# A nanobody against Gll3109, one mutation at a time

Let us begin with an arginine. It sat on a helix of our target, the Gll3109 protein from Gloeobacterales, and offered the starting nanobody both a long side chain to lean against and a positive charge to pair with. All the structures and outcomes here were predicted by a model, and none was measured in an experiment.

The target: MAKNKRTSQTPRQIPPGLPPVGPNRVVRLDPQAVLEAGNRVRIVDCRSASERRLMTIAGAVPFDARNFEINNPNKGVPVVCVSWLGGRSLVAAYRLAKQGYTAYDLKGGLAAWKTAGYPTIRAL

The starting nanobody: QVQLQESGGGLVQAGGSLRLSCAASGSISDFFAVTWYRQAPGKQREWVATMVNGGATDYASSVEGRFTLSRDNAKNTVYLQMNSLKPEDTAVYYCNLTDGIDDYWGQGTQVTVSS

Co-folded model of the target and the binder:
């Protein structure tokens, strides 16, 4: 009996603060947009294991730079690639975009994230 | 392994121009980005411009329209053309190249813009 509701439907809503991004493209996001997206994105830490151990964003998954992949892939979830200043992660984001991910890069990297005062964790 | 050498810095009057070079040696994959950063004394390192090979080029809003990235593939060199220079552009400029696995940095080149 009930019906419709979707007549005002927009395309699948992106999380607040996330612009759309096309195939094989990468958009860089300010730290605030990434913080506000929360668990609607997967944060992908593109730095080495030792760098990640010293400091990362809670819940971030490692990028396997040798095989250009992430654990438990789910291309229905946008990824936000991070590195210290945003260089390595931008290249990683382009590689993931070519694999069919909706790919973003953290503008200014973890350095900008820290400067904004946003939380990080240390392993051990 | 990649080694980078920046050059082209110097002293210039406001309104002038400089061209920085970032020369790379070694093996570089098809997926790489070259980024210019700058750091003024007592300040944090600031992103200036990035060129992704086969992709986009992007600039900080403070330099857009004044700075231009270009590449000479035959020389494995990326250039930063800096026009309409201002005293606030004074900094050590660093070139970074990454293939997504490793970061390579040059030693930096000083740019000083007098008023």
């Amino acid at each position: 009996m009930a019906k419709n509701k979707r007549t005002s439907q927009t395309p699948r809503q992106i999380p607040p603060g996330l612009p759309p991004v096309g195939p094989n493209r990468v958009v860089r996001l300010d730290p605030q947009a990434v913080l506000e997206a929360g668990n609607r994105v997967r944060i992908v830490d593109c730095r080495s294991a030792s760098e990640r151990r010293l400091m990362t964003i809670a819940g971030a998954v490692p990028f396997d730079a040798r095989n250009f992949e992430i654990n438990n892939p789910n291309k229905g979830v946008p990824v936000v690639c991070v590195s210290w200043l945003g260089g390595r992660s931008l290249v990683a984001a382009y590689r993931l975009a070519k694999q069919g991910y909706t790919a973003y890069d953290l503008k200014g990297g973890l350095a900008a994230w820290k400067t904004a005062g946003y939380p990080t964790i240390r392993a051990l | 392994q990649v080694q980078l050498q920046e050059s082209g810095g110097g002293l210039v009057q406001a309104g002038g121009s400089l061209r920085l070079s970032c020369a790379a040696s070694g093996s570089i994959s098809d997926f790489f980005a070259v980024t210019w950063y700058r750091q003024a004394p007592g300040k944090q390192r600031e992103w200036v411009a990035t060129m992704v090979n086969g992709g986009a080029t992007d600039y900080a809003s403070s330099v857009e329209g004044r700075f231009t990235l270009s590449r000479d593939n035959a020389k494995n060199t990326v250039y930063l053309q800096m026009n309409s220079l201002k005293p606030e552009d004074t900094a050590v400029y660093y070139c970074n190249l990454t293939d997504g696995i490793d970061d390579y940095w040059g030693q930096g080149t000083q740019v000083t813009v007098s008023s």

That arginine was target Arg88. Numbering runs sequentially along each chain and follows no antibody scheme.

## 1. p.Thr98Val

Binder Thr98, in the CDR3 loop, rested against target Gly87 and Arg88. Changing it to valine was predicted to weaken binding, so the starting design remained the current lead. The mutant could not be placed reliably. Valine has nearly the shape of threonine, which suggested that the hydroxyl mattered.

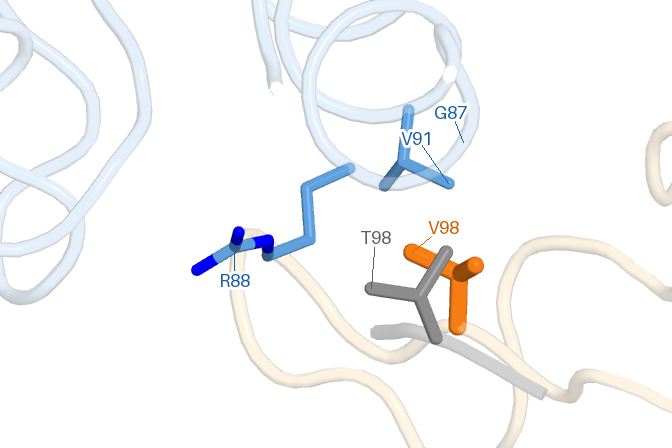
p.Thr98Val laid onto the earlier pose, with the old side chain gray, the new one orange, and target Gly87, Arg88 and Val91 blue. Dashes in these pictures mark polar contacts in a single prediction; the description keeps to bonds found in a majority of the models.

## 2. p.Phe31Leu

In CDR1, binder Phe31 lay against target Arg95 and Lys98. Leucine here was predicted to strengthen binding greatly, and this mutant became the current lead. Leu31 contacted target Val91, Tyr94 and Arg95, while binder Trp47 moved from target Arg28 to Lys107. The smaller, branched side chain probably fitted the helix surface better than the ring had.

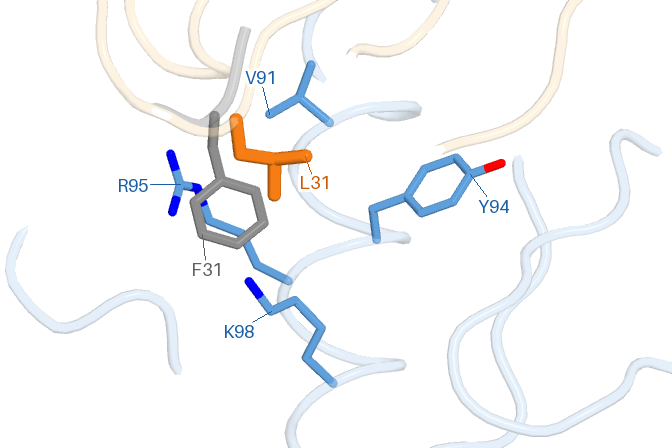
p.Phe31Leu beside target Val91, Tyr94, Arg95 and Lys98.

## 3. p.Thr98Ser

Serine kept the hydroxyl of binder Thr98 but removed its methyl group, next to target Gly87 and Arg88. This was predicted to be strongly deleterious. Ser98 retained only Arg88, and the binder's framework made new contacts: Tyr37 with the target's Gly87 backbone, Arg45 with Leu85, and Trp47 with Arg28. In this background, the methyl may have helped to seat the binder.

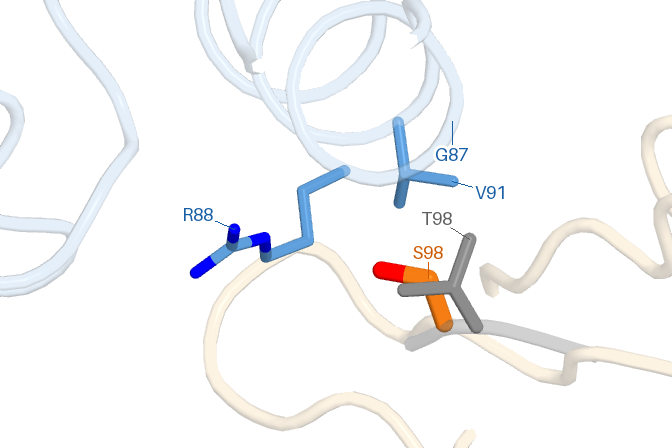
p.Thr98Ser beside target Gly87, Arg88 and Val91.

## 4. p.Asp103Tyr

Binder Asp103, in CDR3, leaned on target Arg88 and formed a salt bridge with it. Tyrosine in its place was predicted to weaken binding sharply. No dependable arrangement emerged, plausibly because a bulky neutral ring had replaced a compact, complementary charge.

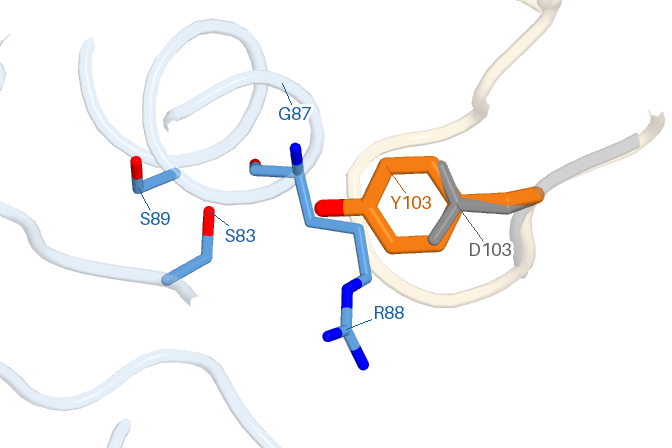
p.Asp103Tyr laid onto the earlier pose, near target Ser83, Gly87, Arg88 and Ser89.

## 5. p.Ile101Tyr

Also in CDR3, binder Ile101 touched Ala65 in a target loop. The mutation to tyrosine was predicted to be deleterious. The ring still met Ala65 and found no further partner, so its extra size and polarity apparently earned nothing.

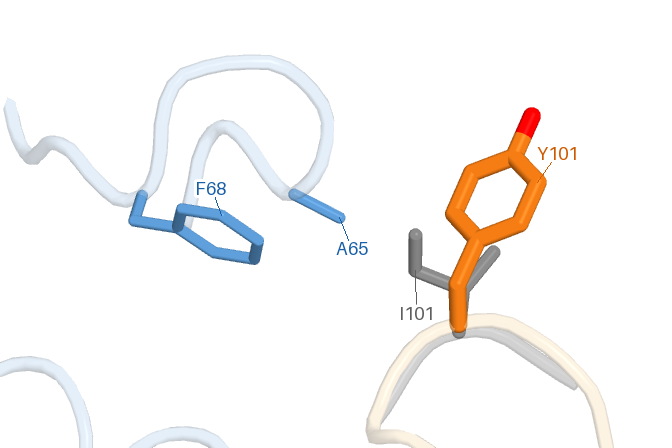
p.Ile101Tyr beside target Ala65 and Phe68.

## 6. p.Asp58Leu

In the current lead, Asp58 of CDR2 formed a salt bridge with target Lys107. Substituting leucine was predicted to weaken binding greatly. Leu58 merely grazed target Arg28 and Leu90, and binder Trp47 lost Lys107 too. The acid may have held that lysine where the tryptophan could reach it.

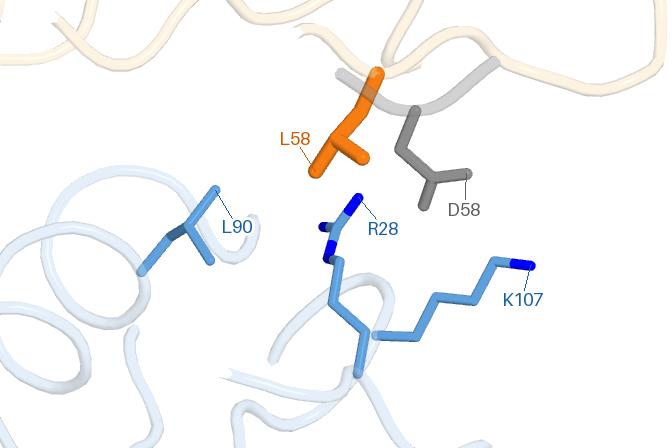
p.Asp58Leu among target Arg28, Leu90 and Lys107.

## 7. p.Asp99Ser

Binder Asp99 made only glancing contact with target Val91 and Arg95. Serine here was predicted to be highly deleterious. The nanobody sat differently, and Ser99 had no consistent partner. Perhaps the aspartate had shaped CDR3 or complemented the site's positive charge, but its sparse contacts did not settle the matter.

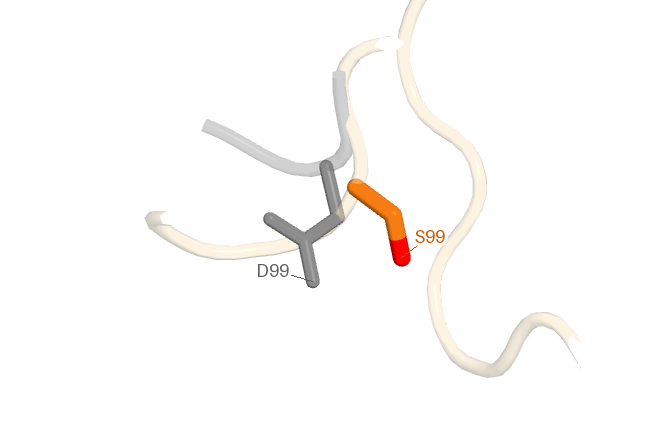
p.Asp99Ser with the old binder laid onto the new pose and no target residue near enough to draw.

## 8. p.Gly100Arg

Next door, binder Gly100 brushed target Cys46, Arg88 and Val91. Giving it an arginine side chain was predicted to weaken binding. The pose changed, leaving Arg100 against target Arg25 and Tyr94. Two positive charges were now close together, a likely cost on this arginine-rich surface.

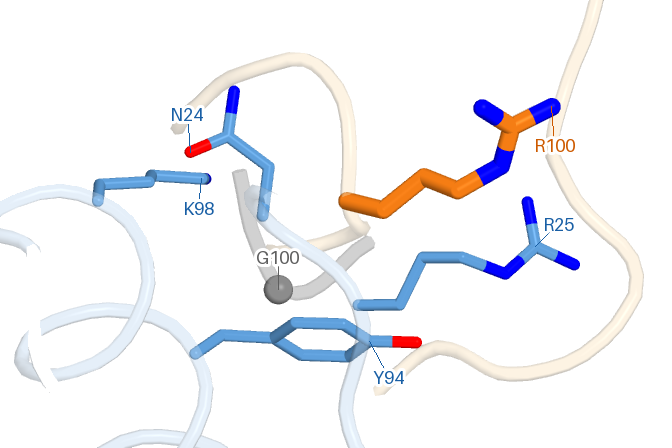
p.Gly100Arg with the old binder laid onto the new pose, near target Asn24, Arg25, Tyr94 and Lys98.

## 9. p.Thr98Ile

What about isoleucine where binder Thr98 met target Gly87 and Arg88? It was predicted to be strongly deleterious, and no trustworthy complex was obtained. Like valine, it lacked the hydroxyl, and its added bulk may have crowded the helix backbone.

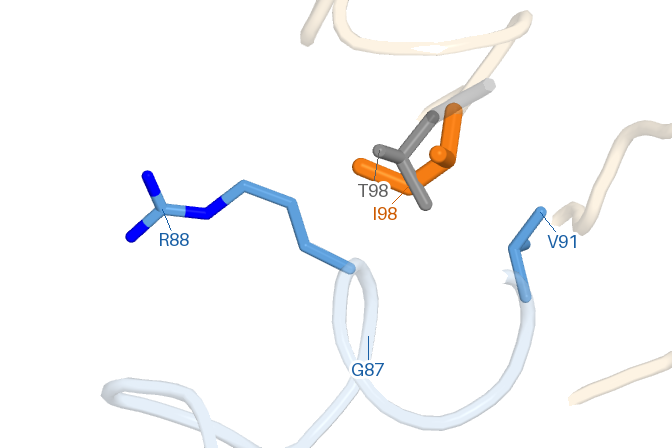
p.Thr98Ile laid onto the earlier pose, near target Gly87, Arg88 and Val91.

## 10. p.Phe32Leu

Binder Phe32, in CDR1, was in light contact with target Val91. Leucine at this position was predicted to weaken binding severely, and the nanobody's placement became uncertain. So faint a contact hardly explained the loss, although the ring may have supported the binder's own loops.

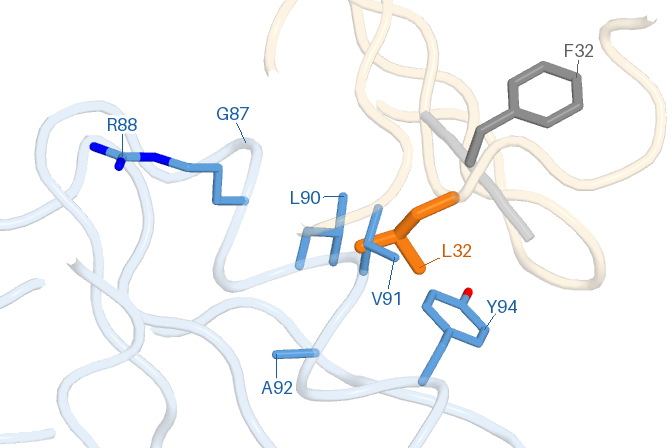
p.Phe32Leu laid onto the earlier pose, near target residues including Leu90, Val91 and Tyr94.

## 11. p.Ala56Gly

Binder Ala56, in CDR2, made a backbone hydrogen bond to target Tyr94. Trimming it to glycine was predicted to be neutral, and the current lead kept alanine. The bond survived, as one would expect of an interaction that needed no alanine side chain.

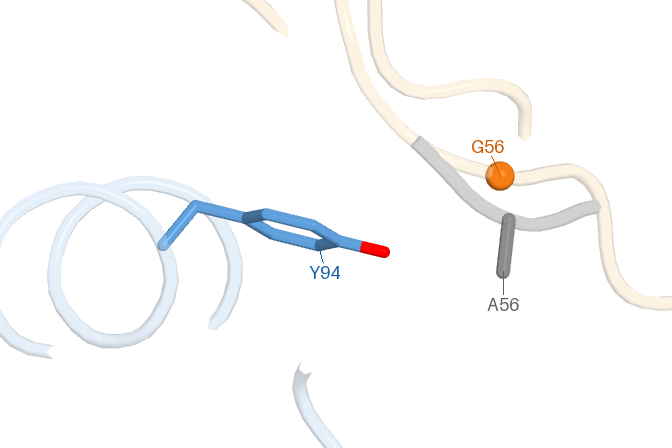
p.Ala56Gly beside target Tyr94.

## 12. p.Ser29Trp

Binder Ser29, in CDR1, just reached target Arg95. Installing tryptophan was predicted to be highly deleterious. Trp29 found no lasting hold on the target, though binder Thr50 gained contact with target Leu90. The large ring may have disturbed CDR1 without finding a surface to cover.

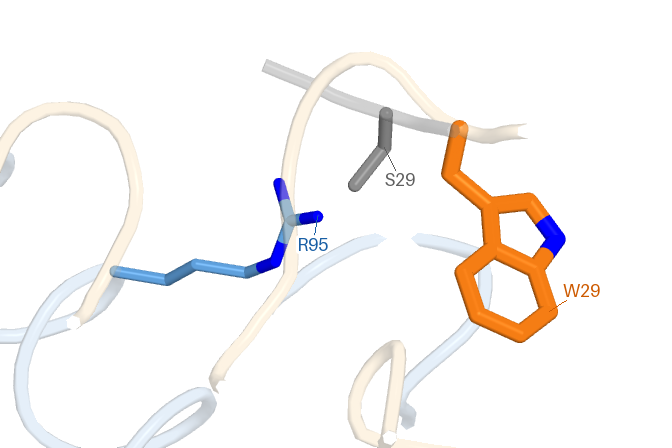
p.Ser29Trp near target Arg95.

## 13. p.Gly100Val

We returned to binder Gly100 and its faint contacts with target Cys46, Arg88 and Val91. Valine was predicted to strengthen binding and joined Leu31 in the current lead. It nestled among target Phe63, Ala65, Phe68, Val91 and Ala92, probably filling a hydrophobic pocket that glycine left empty and that did not suit arginine.

Elsewhere, binder Asp30 gained a salt bridge to target Arg95, and binder Thr98 a hydrogen bond to the target's Gly87 backbone. In exchange, binder Tyr37 left target Leu85, and binder Asp103 let go of target Arg88.

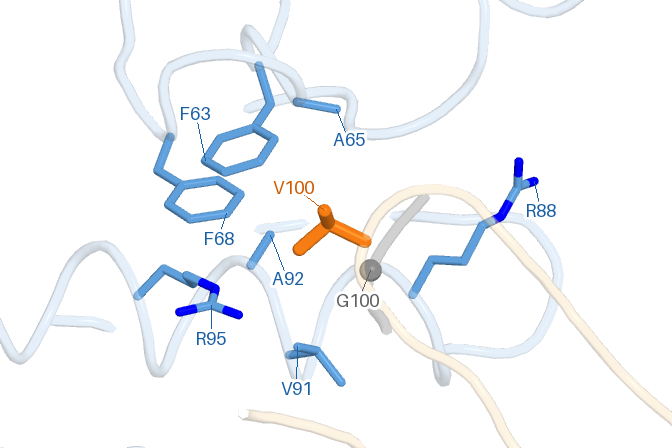
p.Gly100Val among target residues including Phe63, Ala65, Phe68, Val91 and Ala92.

## 14. p.Asp30Asn

Binder Asp30, in CDR1, was now paired with target Arg95. Asparagine, similar in size but uncharged, was predicted to weaken binding greatly. Asn30 made no persistent contact, binder Ser29 lost a hydrogen bond to Arg95, and binder Ile101 lost target Ala65. The negative charge seemed to be what anchored this part of the loop.

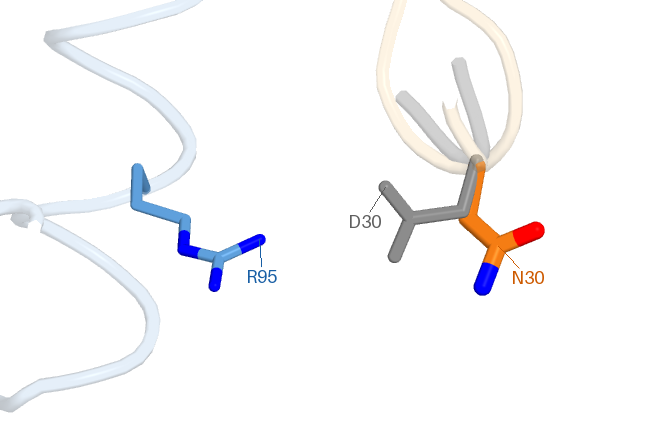
p.Asp30Asn near target Arg95.

## 15. p.Thr98Ser

With Val100 in place, binder Thr98 touched target Gly87 and Arg88 and hydrogen bonded to the Gly87 backbone. Serine was tried again, and this time it was predicted to be beneficial and entered the current lead. Ser98 rested on Gly87 alone, without that bond. Binder Asp103 recovered its packing and salt bridge with target Arg88, while binder Ile101 lost target Ala65.

Why the reversal? Once Val100 anchored the loop, the methyl may have become an obstacle between Arg88 and its acidic partner.

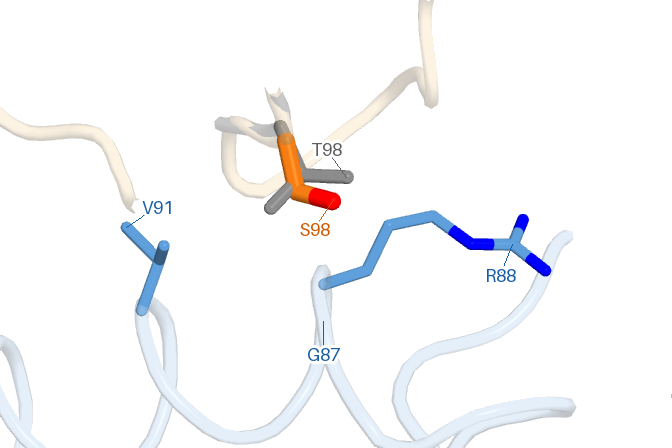
p.Thr98Ser near target Gly87, Arg88 and Val91.

## 16. p.Ser98Asn

Binder Ser98 sat against target Gly87. Enlarging it to asparagine was predicted to weaken binding sharply. Asn98 reached both Gly87 and Arg88, but binder Asp103 lost its packing and salt bridge with that arginine. Again, extra bulk appeared to compete with the charge pair.

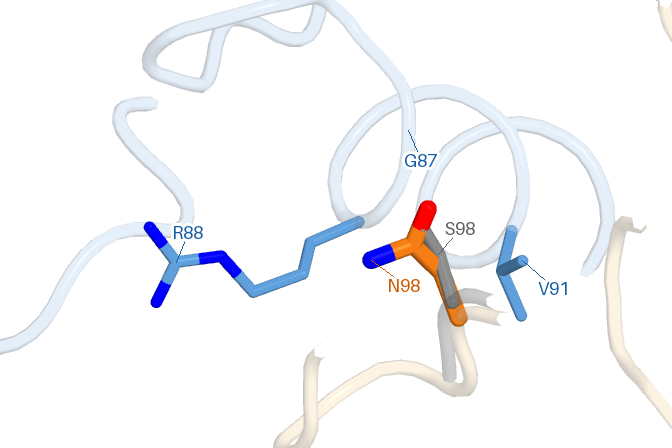
p.Ser98Asn beside target Gly87, Arg88 and Val91.

## 17. p.Thr50Ser

In CDR2, binder Thr50 hydrogen bonded to target Arg28. The mutation to serine was predicted to be strongly deleterious. Yet the bond remained, binder Tyr37 gained one to the target's Leu85 backbone, and binder Trp47 met Arg28. These contacts did not account for the outcome.

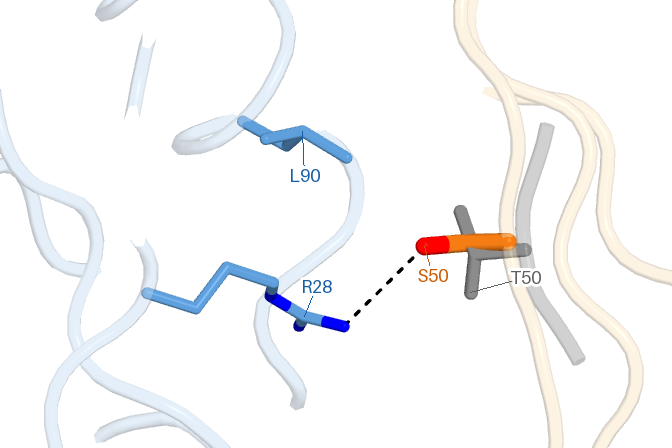
p.Thr50Ser beside target Arg28 and Leu90.

## 18. p.Ser98Gly

Glycine removed the side chain of binder Ser98, which had lain against target Gly87. This was predicted to weaken binding greatly, and no convincing binding mode was found. Losing the hydroxyl, loosening CDR3, or both could have been responsible.

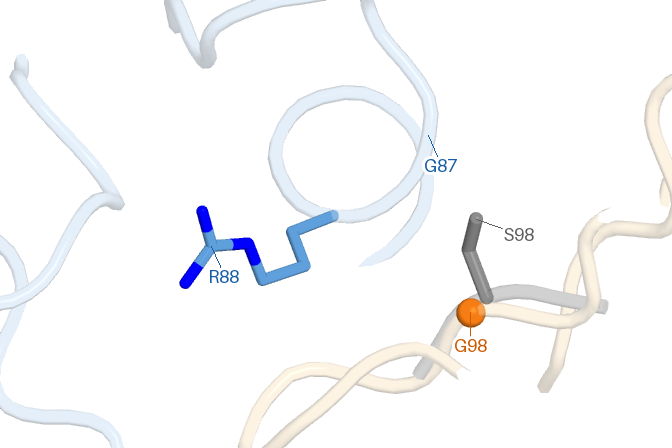
p.Ser98Gly laid onto the earlier pose, near target Gly87 and Arg88.

## What the predictions favored

The best design carried p.Phe31Leu + p.Thr98Ser + p.Gly100Val. It was predicted to bind far better than the starting nanobody, with a confidently modelled interface.

Its sequence: QVQLQESGGGLVQAGGSLRLSCAASGSISDLFAVTWYRQAPGKQREWVATMVNGGATDYASSVEGRFTLSRDNAKNTVYLQMNSLKPEDTAVYYCNLSDVIDDYWGQGTQVTVSS

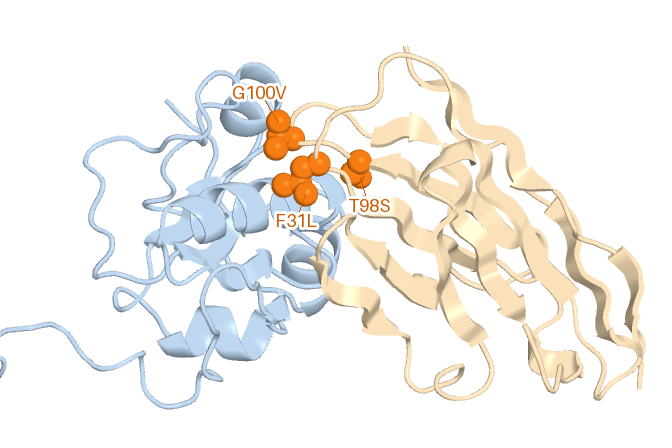
The whole final complex, with the target pale blue, the binder pale orange and the side chains that differ from the start as orange spheres.

So what did this target want? The predictions favored modest hydrophobic side chains around its helix: leucine at binder position 31 against target Val91, Tyr94 and Arg95, and valine at 100 in the pocket by target Phe63 and Phe68. Binder Val52, Trp47 and Trp105 added packing, though they were never varied.

They also favored acids facing the target's basic residues, with binder Asp30 opposite Arg95 and binder Asp103 opposite Arg88. Binder position 98 did best with a small hydroxyl-bearing side chain: threonine when position 100 was glycine, serine when it was valine. Position 56, which bonded through its backbone, accepted alanine or glycine.

The predictions argued against a positive charge at binder position 100, large aromatic rings at 29, 101 or 103, and valine, isoleucine, asparagine or glycine at 98. They also favored keeping binder Phe32, Thr50, Asp58 and Asp99, where each replacement tried was costly, even when the original residue had seemed to do little at the interface.